The surface this binder covers is a stretch of β-strands and adjoining loops on the gliding motility lipoprotein GldH from Persicobacter. The strands offer leucines, tyrosines, glutamines and exposed backbone, while the loops add a phenylalanine, an arginine and several acidic side chains. The binder is a helical miniprotein of 69 residues.

Target sequence: MKRLKFCLLACMALAFFACDSGQVYEAMHKFEGQKWEDEDAPKFDFSIPDPGQEYNVACLIRNTLQYPKHNIYLTYTLEDSTGQVLDSQLLKKDLFDPVTGRPLGTGIGDIFDHEFMLKEHFKFPQRGGYRLKLQQFVRNEETSLPEIVAVGIRVSKSN

Starting binder: QLSEEQKKEYEKLLKIYERNKKRMEEFLKLQAQAGSFSSSSDNIKDNYEAIAEMLYFDKKFEKALKKLQ

Here is the predicted structure of the unmutated complex.
């Protein structure tokens, strides 16, 4: 038991050193079968420790080479801990070059990662908890967006 | 008079149209709630362009539905 308690303290200390990169939060939501359903709106809960600090909020998207379109439509909604909506936008982002068809993300093999900035140099109104929700916003015949492996967010300090 | 195949196509297209309309209305309500915090200049122009594209698509979709009637 003493060894387990010491290991837990050591793990906490290592986490503090890892956070020295300015990153506050990062998470990915994996979709079963690599299909993003329209009713599947992943929620990402994070904490802002210092409201005087500026932050960058990025959307992360992981797709396969077999994704059938050049772009993706999605919304994000940022809420505070009371459920007040702070921001909500509809985005159209290119996953492939619309002229050449080349994948625009970074990756090895048939999986590509994209990072799209949602907020830059943003000051949150207060210390505490926030929620960001992502929802695919496909306009066509399908309620399921295929070949999306995962989506997520990254929150980091701007400076 | 619509054939059974045309009736099925009409019902499919109507379902898609109603889904897109409902989702746009729900999003616009959320965006309206955001107030002054959503005034980032970097996103506002791109957001309005994306909304306009969606509304244009919905209008084209509505025309296609009318052709099946």
């Amino acid at each position: 038991m003493k060894r387990l308690k010491f290991c837990l303290l050591a793990c906490m200390a290592l986490a503090f050193f890892a956070c020295d990169s300015g990153q506050v939060y990062e998470a990915m939501h994996k979709f079963e079968g690599q299909k993003w359903e329209d009713e599947d709106a992943p929620k990402f809960d994070f904490s802002i420790p210092d409201p005087g600090q500026e932050y960058n909020v990025a959307c992360l998207i992981r797709n396969t080479l077999q994704y059938p379109k050049h772009n993706i439509y999605l919304t994000y909604t940022l809420e505070d801990s009371t459920g007040q909506v702070l921001d909500s936008q509809l985005l159209k982002k290119d996953l492939f070059d619309p002229v050449t068809g080349r994948p625009l993300g970074t990756g090895i093999g048939d999986i590509f990662d994209h990072e799209f900035m949602l907020k830059e140099h943003f000051k949150f109104p207060q210390r505490g908890g926030y929620r960001l929700k992502l929802q695919q916003f496909v306009r066509n015949e399908e309620t399921s967006l295929p070949e999306i492996v995962a989506v997520g967010i990254r929150v980091s300090k701007s400076n | 008079q619509l054939s059974e195949e045309q009736k099925k196509e009409y019902e499919k297209l109507l379902k898609i149209y109603e889904r897109n309309k409902k989702r746009m209305e729900e999003f616009l309500k959320l965006q309206a709630q955001a107030g002054s915090f959503s005034s980032s200049s970097d996103n506002i122009k791109d957001n309005y362009e994306a909304i306009a594209e969606m509304l244009y698509f919905d209008k084209k979709f509505e025309k296609a539905l009318k052709k099946l009637q």

All structures and outcomes here are computed predictions, with no assay behind them. Each trial makes its changes to the working design, the best binder up to that point, and is compared with it.

The first trial changes leucine 30 to proline, methionine 54 to glutamine and phenylalanine 57 to leucine, and predicted binding gets much worse. No reliable complex emerges. Beforehand, Leu30 only grazes the target, Met54 lies against the target's Tyr73, Phe137 and Arg139, and Phe57 meets its Arg139 and Asn140. Proline may disrupt helix 1, and glutamine suits an aromatic patch less than methionine does, but the three effects cannot be separated.

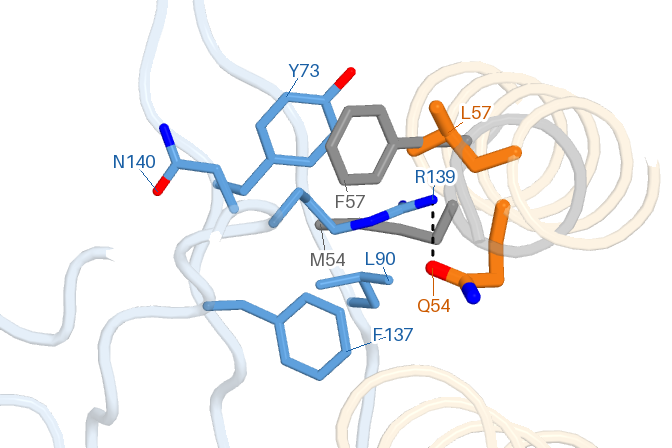
Methionine 54 to glutamine and phenylalanine 57 to leucine near the target's Tyr73, Phe137 and Arg139, with old side chains gray, new ones orange and target residues blue. These views use one predicted model apiece and draw its polar contacts as dashes; a bond that most other predictions lack is treated as absent in the text.

In silico, phenylalanine 27 to tyrosine should lower affinity. Either ring, projecting from helix 1, rests on the target's Thr75, Ser88, Gln89, Leu90 and Phe137, and tyrosine adds a hydrogen bond to the Leu90 backbone. However, the binder's Gln31 loses its hydrogen bonds to Ser88 and Gln89. Accommodating the hydroxyl seems to cost the neighbours more than it earns.

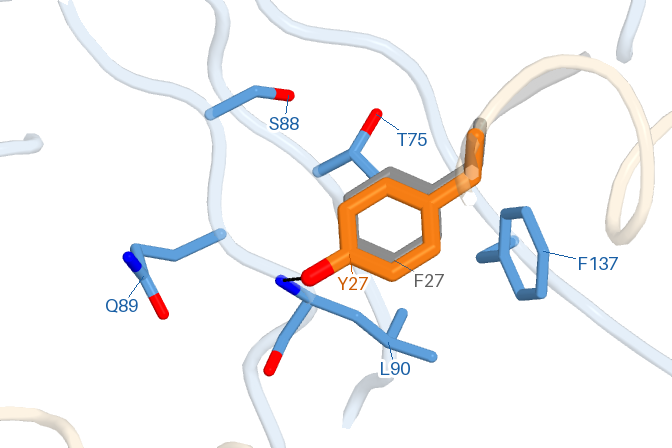
Phenylalanine 27 to tyrosine among the target's Thr75, Ser88, Gln89, Leu90 and Phe137.

For asparagine 47 to serine, the prediction is improved binding. This helix 3 residue keeps its hydrogen bonds to the target's Gln89 and Leu90 backbone. Elsewhere, the binder's Ser38 and Ser41 gain hydrogen bonds to the target's Gln89 and Tyr76 respectively, although its Gln31 lets go of the Ser88 backbone. A smaller side chain doing the same job may let the binder settle closer. Ser47 joins the working design.

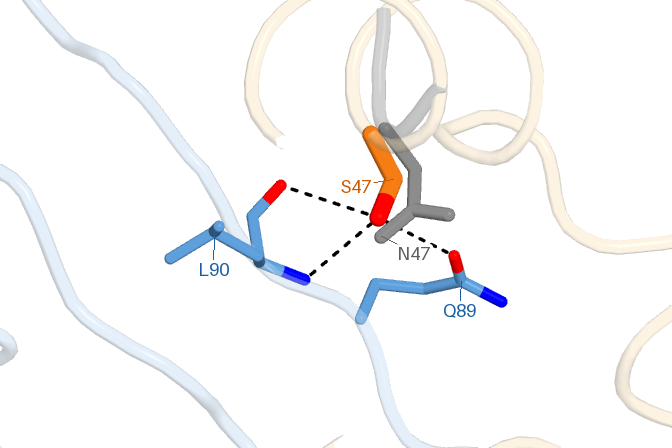
Asparagine 47 to serine beside the target's Gln89 and Leu90.

Next is glutamine 33 to leucine: modelled binding holds steady. Both side chains lean from helix 1 onto the target's Val85, so extra hydrophobicity apparently buys little here. Gln33 stays.

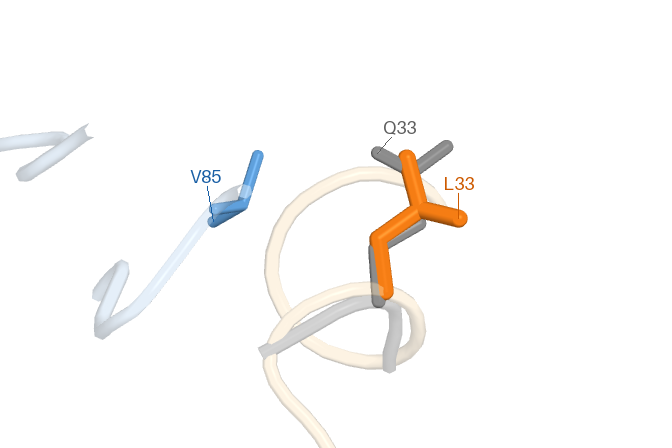
Glutamine 33 to leucine next to the target's Val85.

Isoleucine 16 to leucine leaves predicted binding about the same. Either isomer touches the target's Glu141 from helix 1, suggesting that this loop contact is insensitive to where the side chain branches. Ile16 stays.

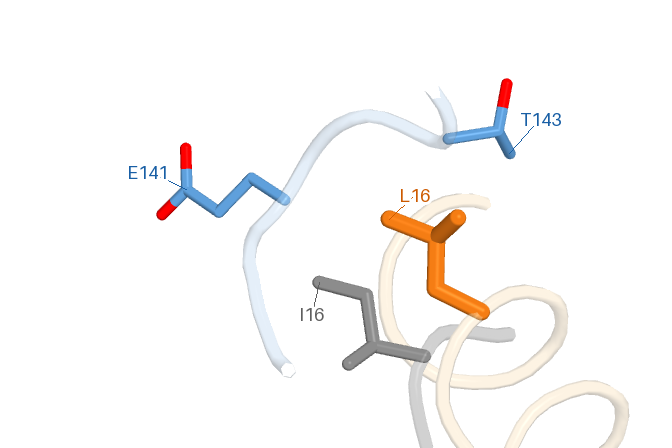
Isoleucine 16 to leucine near the target's Glu141 and Thr143.

When it comes to isoleucine 44 to glutamate, computed binding stays roughly where it was. This helix 3 position only brushes the target's Gln89, with or without a charge. The binder's Ser38 and Ser41 lose their hydrogen bonds while its Asn43 gains one to the target's Met117 backbone, possibly an even trade. The change is not kept.

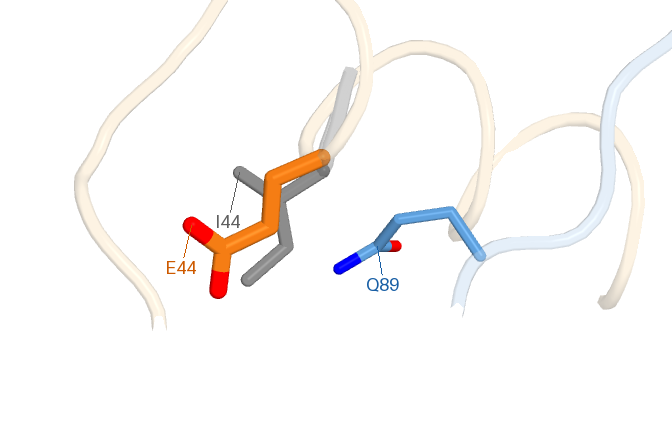
Glutamate replacing isoleucine 44 near the target's Gln89.

Together, glutamine 33 to leucine, alanine 34 to serine and alanine 50 to aspartate should lower affinity sharply. The binder can no longer be placed with confidence. Leu33 is tolerated alone, which points toward the alanines: Ala34 sits against the target's Val85 and Asp87, and Ala50 against its Leu90. Pressing a carboxylate onto leucine is a plausible cost, though serine may contribute too.

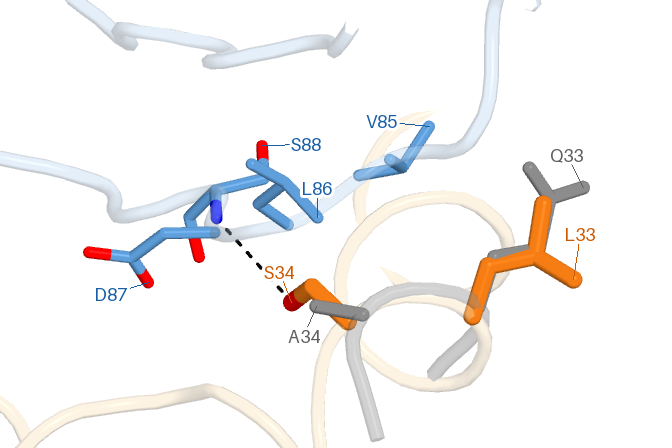
Alanine 34 to serine and glutamine 33 to leucine along the target's Val85, Leu86, Asp87 and Ser88.

For aspartate 42 to glutamate, isoleucine 44 to alanine and alanine 50 to leucine, the forecast is stronger binding. In a binder loop, Asp42 hydrogen bonds to the backbone of the target's Glu120 but sits near its negative charge, whereas Glu42 hardly reaches that residue. Position 44 remains marginal. Leu50 extends alanine's contact with the target's Leu90 to Leu91 and Lys92, although the binder's Glu53 loses its hydrogen bond to Tyr73. Fuller nonpolar contact and reduced repulsion could both help, and neither is tested alone. All three changes enter the working design.

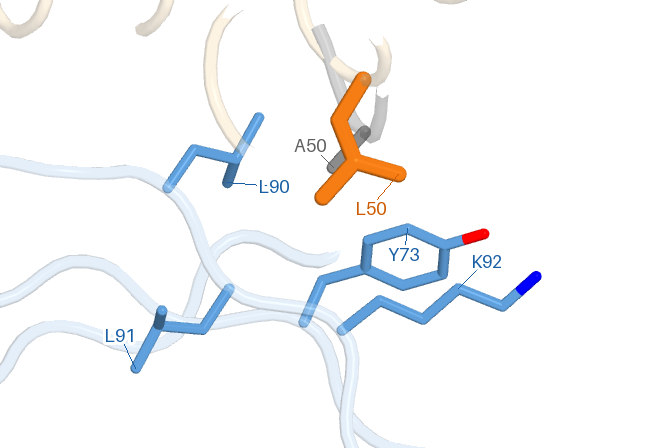
Alanine 50 to leucine beside the target's Tyr73, Leu90, Leu91 and Lys92.

Then comes phenylalanine 57 to tyrosine: expected binding holds steady. Although Phe57 touches the target in the starting design, this helix 3 position now makes no lasting contact with either ring, so the hydroxyl presumably has no partner. Phe57 stays.

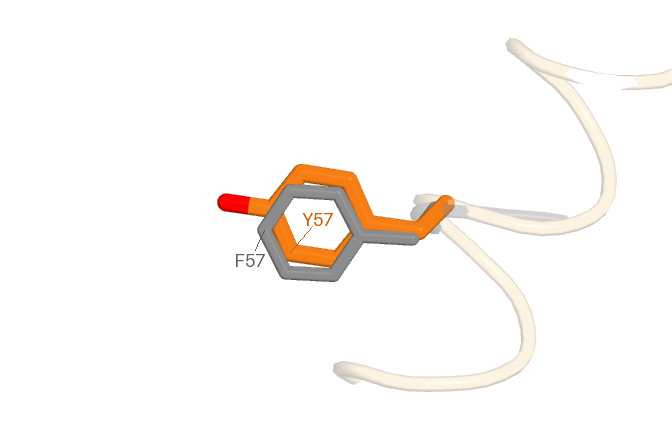
Phenylalanine 57 to tyrosine, with no target residue close enough to draw.

Combining lysine 12 to tyrosine, asparagine 43 to tyrosine and leucine 50 to valine weakens predicted binding. On helix 1, position 12 exchanges a salt bridge with the target's Glu141 for a backbone hydrogen bond and side-chain contact. On helix 3, Asn43 hydrogen bonds to the target's Tyr76 and Leu118 backbone, while Tyr43 merely rests against Met117 and Leu118. Val50 picks up the target's Tyr73 but loses Leu91. The lost polar pairings are reasonable suspects, though the shorter valine may share the blame.

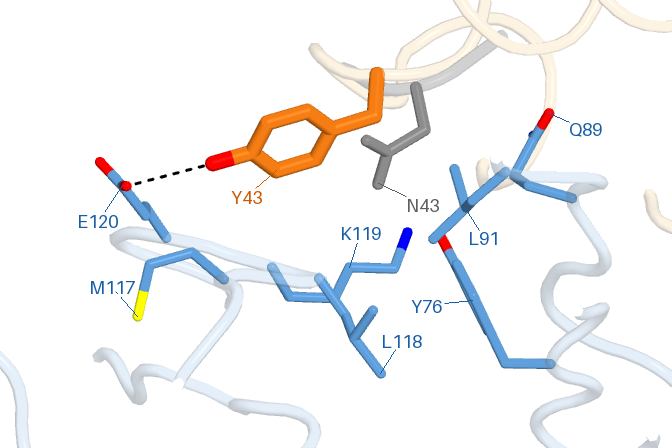
Asparagine 43 to tyrosine near the target's Tyr76, Gln89, Leu91, Met117 and Leu118.

In the model, phenylalanine 37 to tyrosine should not appreciably alter affinity. Both rings lie on the target's Leu86 from helix 2, and the hydroxyl adds no interaction. Phe37 stays.

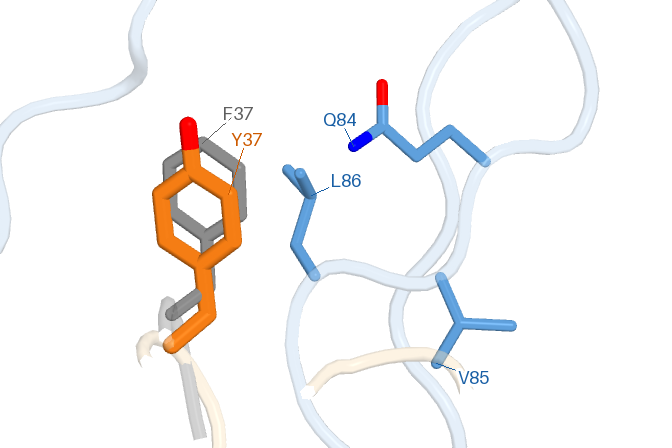
Phenylalanine 37 to tyrosine by the target's Gln84, Val85 and Leu86.

For isoleucine 16 to glutamate, asparagine 20 to glutamine and serine 38 to alanine, the prediction is essentially unchanged binding. Glu16 still touches the target's Glu141 but loses Asn140, and the longer Gln20 adds a hydrogen bond to its Arg139. The binder's Ala38 has no hydroxyl, yet bonds to the target's Gln89 through its own backbone. Small gains and losses may cancel, and none of the changes is kept.

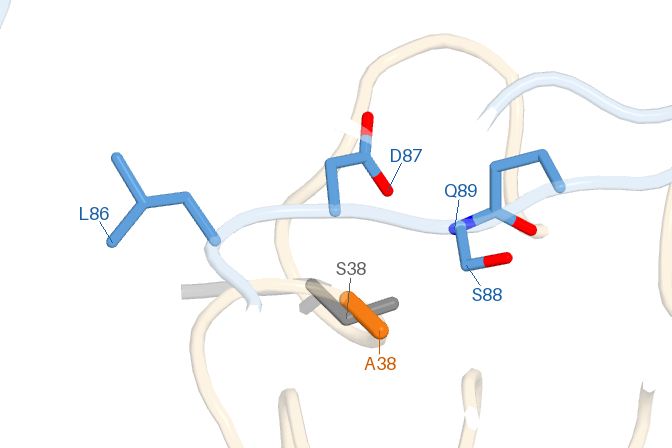
Serine 38 to alanine along the target's Leu86, Asp87, Ser88 and Gln89.

The next trial takes arginine 19 to tyrosine, phenylalanine 27 to glutamate and asparagine 43 to tryptophan: modelled binding deteriorates badly. No dependable arrangement of the two chains remains. Helix 1 gives up Arg19, which forms a salt bridge with the target's Asp38 and bonds to its Val138 backbone. Glutamate puts a charge where Phe27 covers the target's Leu90 and Phe137, and bulky tryptophan is unlikely to reproduce the hydrogen bonds of the binder's Asn43. Any of these could be responsible.

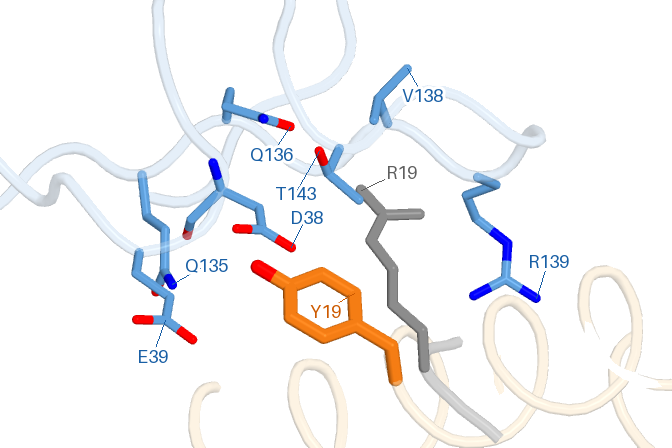
Arginine 19 to tyrosine, laid onto the earlier design's pose, near the target's Asp38, Val138 and Thr143.

Arginine 23 to tyrosine leaves predicted binding largely unchanged. From helix 1, Arg23 forms a salt bridge with the target's Asp38, bonds to the Asp38 and Gln136 backbones and touches Phe137. Tyrosine keeps only a hydrogen bond and contact with Asp38. The contacts do not explain why this costs so little, but the charge appears dispensable here. Arg23 stays.

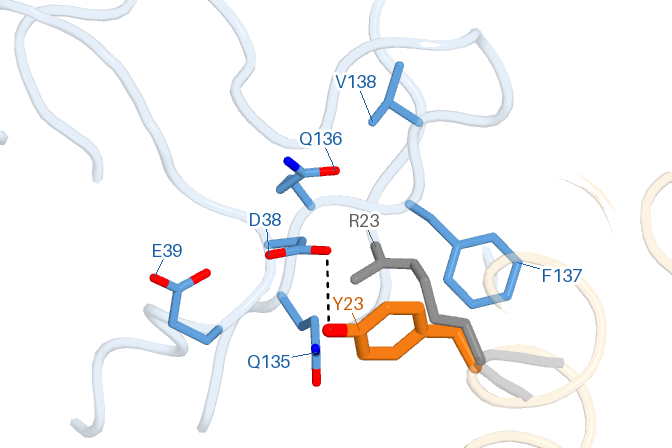
Arginine 23 to tyrosine near the target's Asp38, Gln136 and Phe137.

With arginine 19 to glutamate, methionine 24 to alanine and leucine 50 to phenylalanine, computed binding gets far worse. The model finds no convincing way to seat the binder. Glu19 may repel the target's Asp38, Ala24 may be too short to keep methionine's contact with its Phe137, and Phe50 may crowd the strand carrying Leu90. These remain guesses, since the changes arrive together.

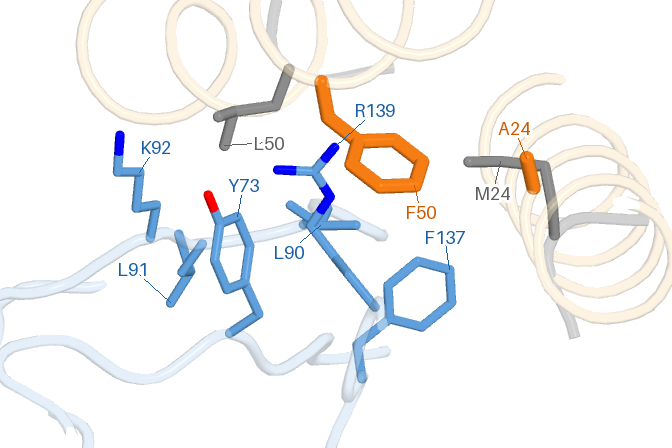
Leucine 50 to phenylalanine and methionine 24 to alanine around the target's Leu90, Leu91, Lys92 and Phe137.

In silico, arginine 23 to glutamine, glutamine 31 to glutamate and serine 41 to asparagine should lower affinity substantially. Gln23 retains only its contact with the target's Phe137. Glu31 loses the hydrogen bond to the target's Gln89, and Asn41 keeps serine's bonds to its Tyr76 and Asp87 but no longer touches Gln89. Since Tyr23 is tolerated, losing the positive charge is probably not the whole story. Letting go of the target's Asp38 entirely, or loosening the hold on Gln89, may matter more.

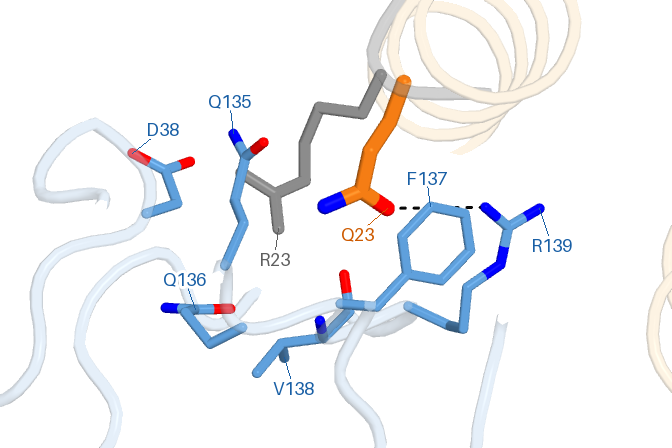
Arginine 23 to glutamine near the target's Asp38, Gln136 and Phe137.

The best design overall carries aspartate 42 to glutamate, isoleucine 44 to alanine, asparagine 47 to serine and alanine 50 to leucine. It is predicted to bind far better than the starting binder, with a confidently modelled interface.

Final binder: QLSEEQKKEYEKLLKIYERNKKRMEEFLKLQAQAGSFSSSSENAKDSYELIAEMLYFDKKFEKALKKLQ

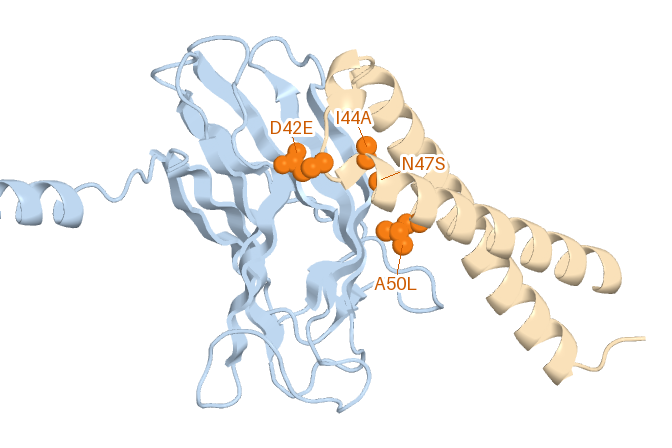
The whole final complex, with the target pale blue, the binder pale orange and side chains that differ from the start as orange spheres.

For this target, the predictions favor nonpolar cover over its Leu90 and Phe137, supplied by the binder's Met24, Phe27, Leu50 and Met54, with phenylalanine preferred to tyrosine at 27. Around the target's Gln89 and Tyr76 they favor compact, neutral hydrogen bonders: serine at binder positions 41 and 47, asparagine at 43 and glutamine at 31. The best design also pairs its Lys12 with the target's Glu141 and its Arg19 with Asp38, while position 23 can reach that aspartate with arginine or tyrosine. Binder positions 16, 33, 37, 44 and 57 tolerate the single changes tried. The predictions argue against acidic residues at 19, 27, 31 or 50, large rings at 43 or 50, and proline within helix 1, although each of those warnings comes from changes made in combination.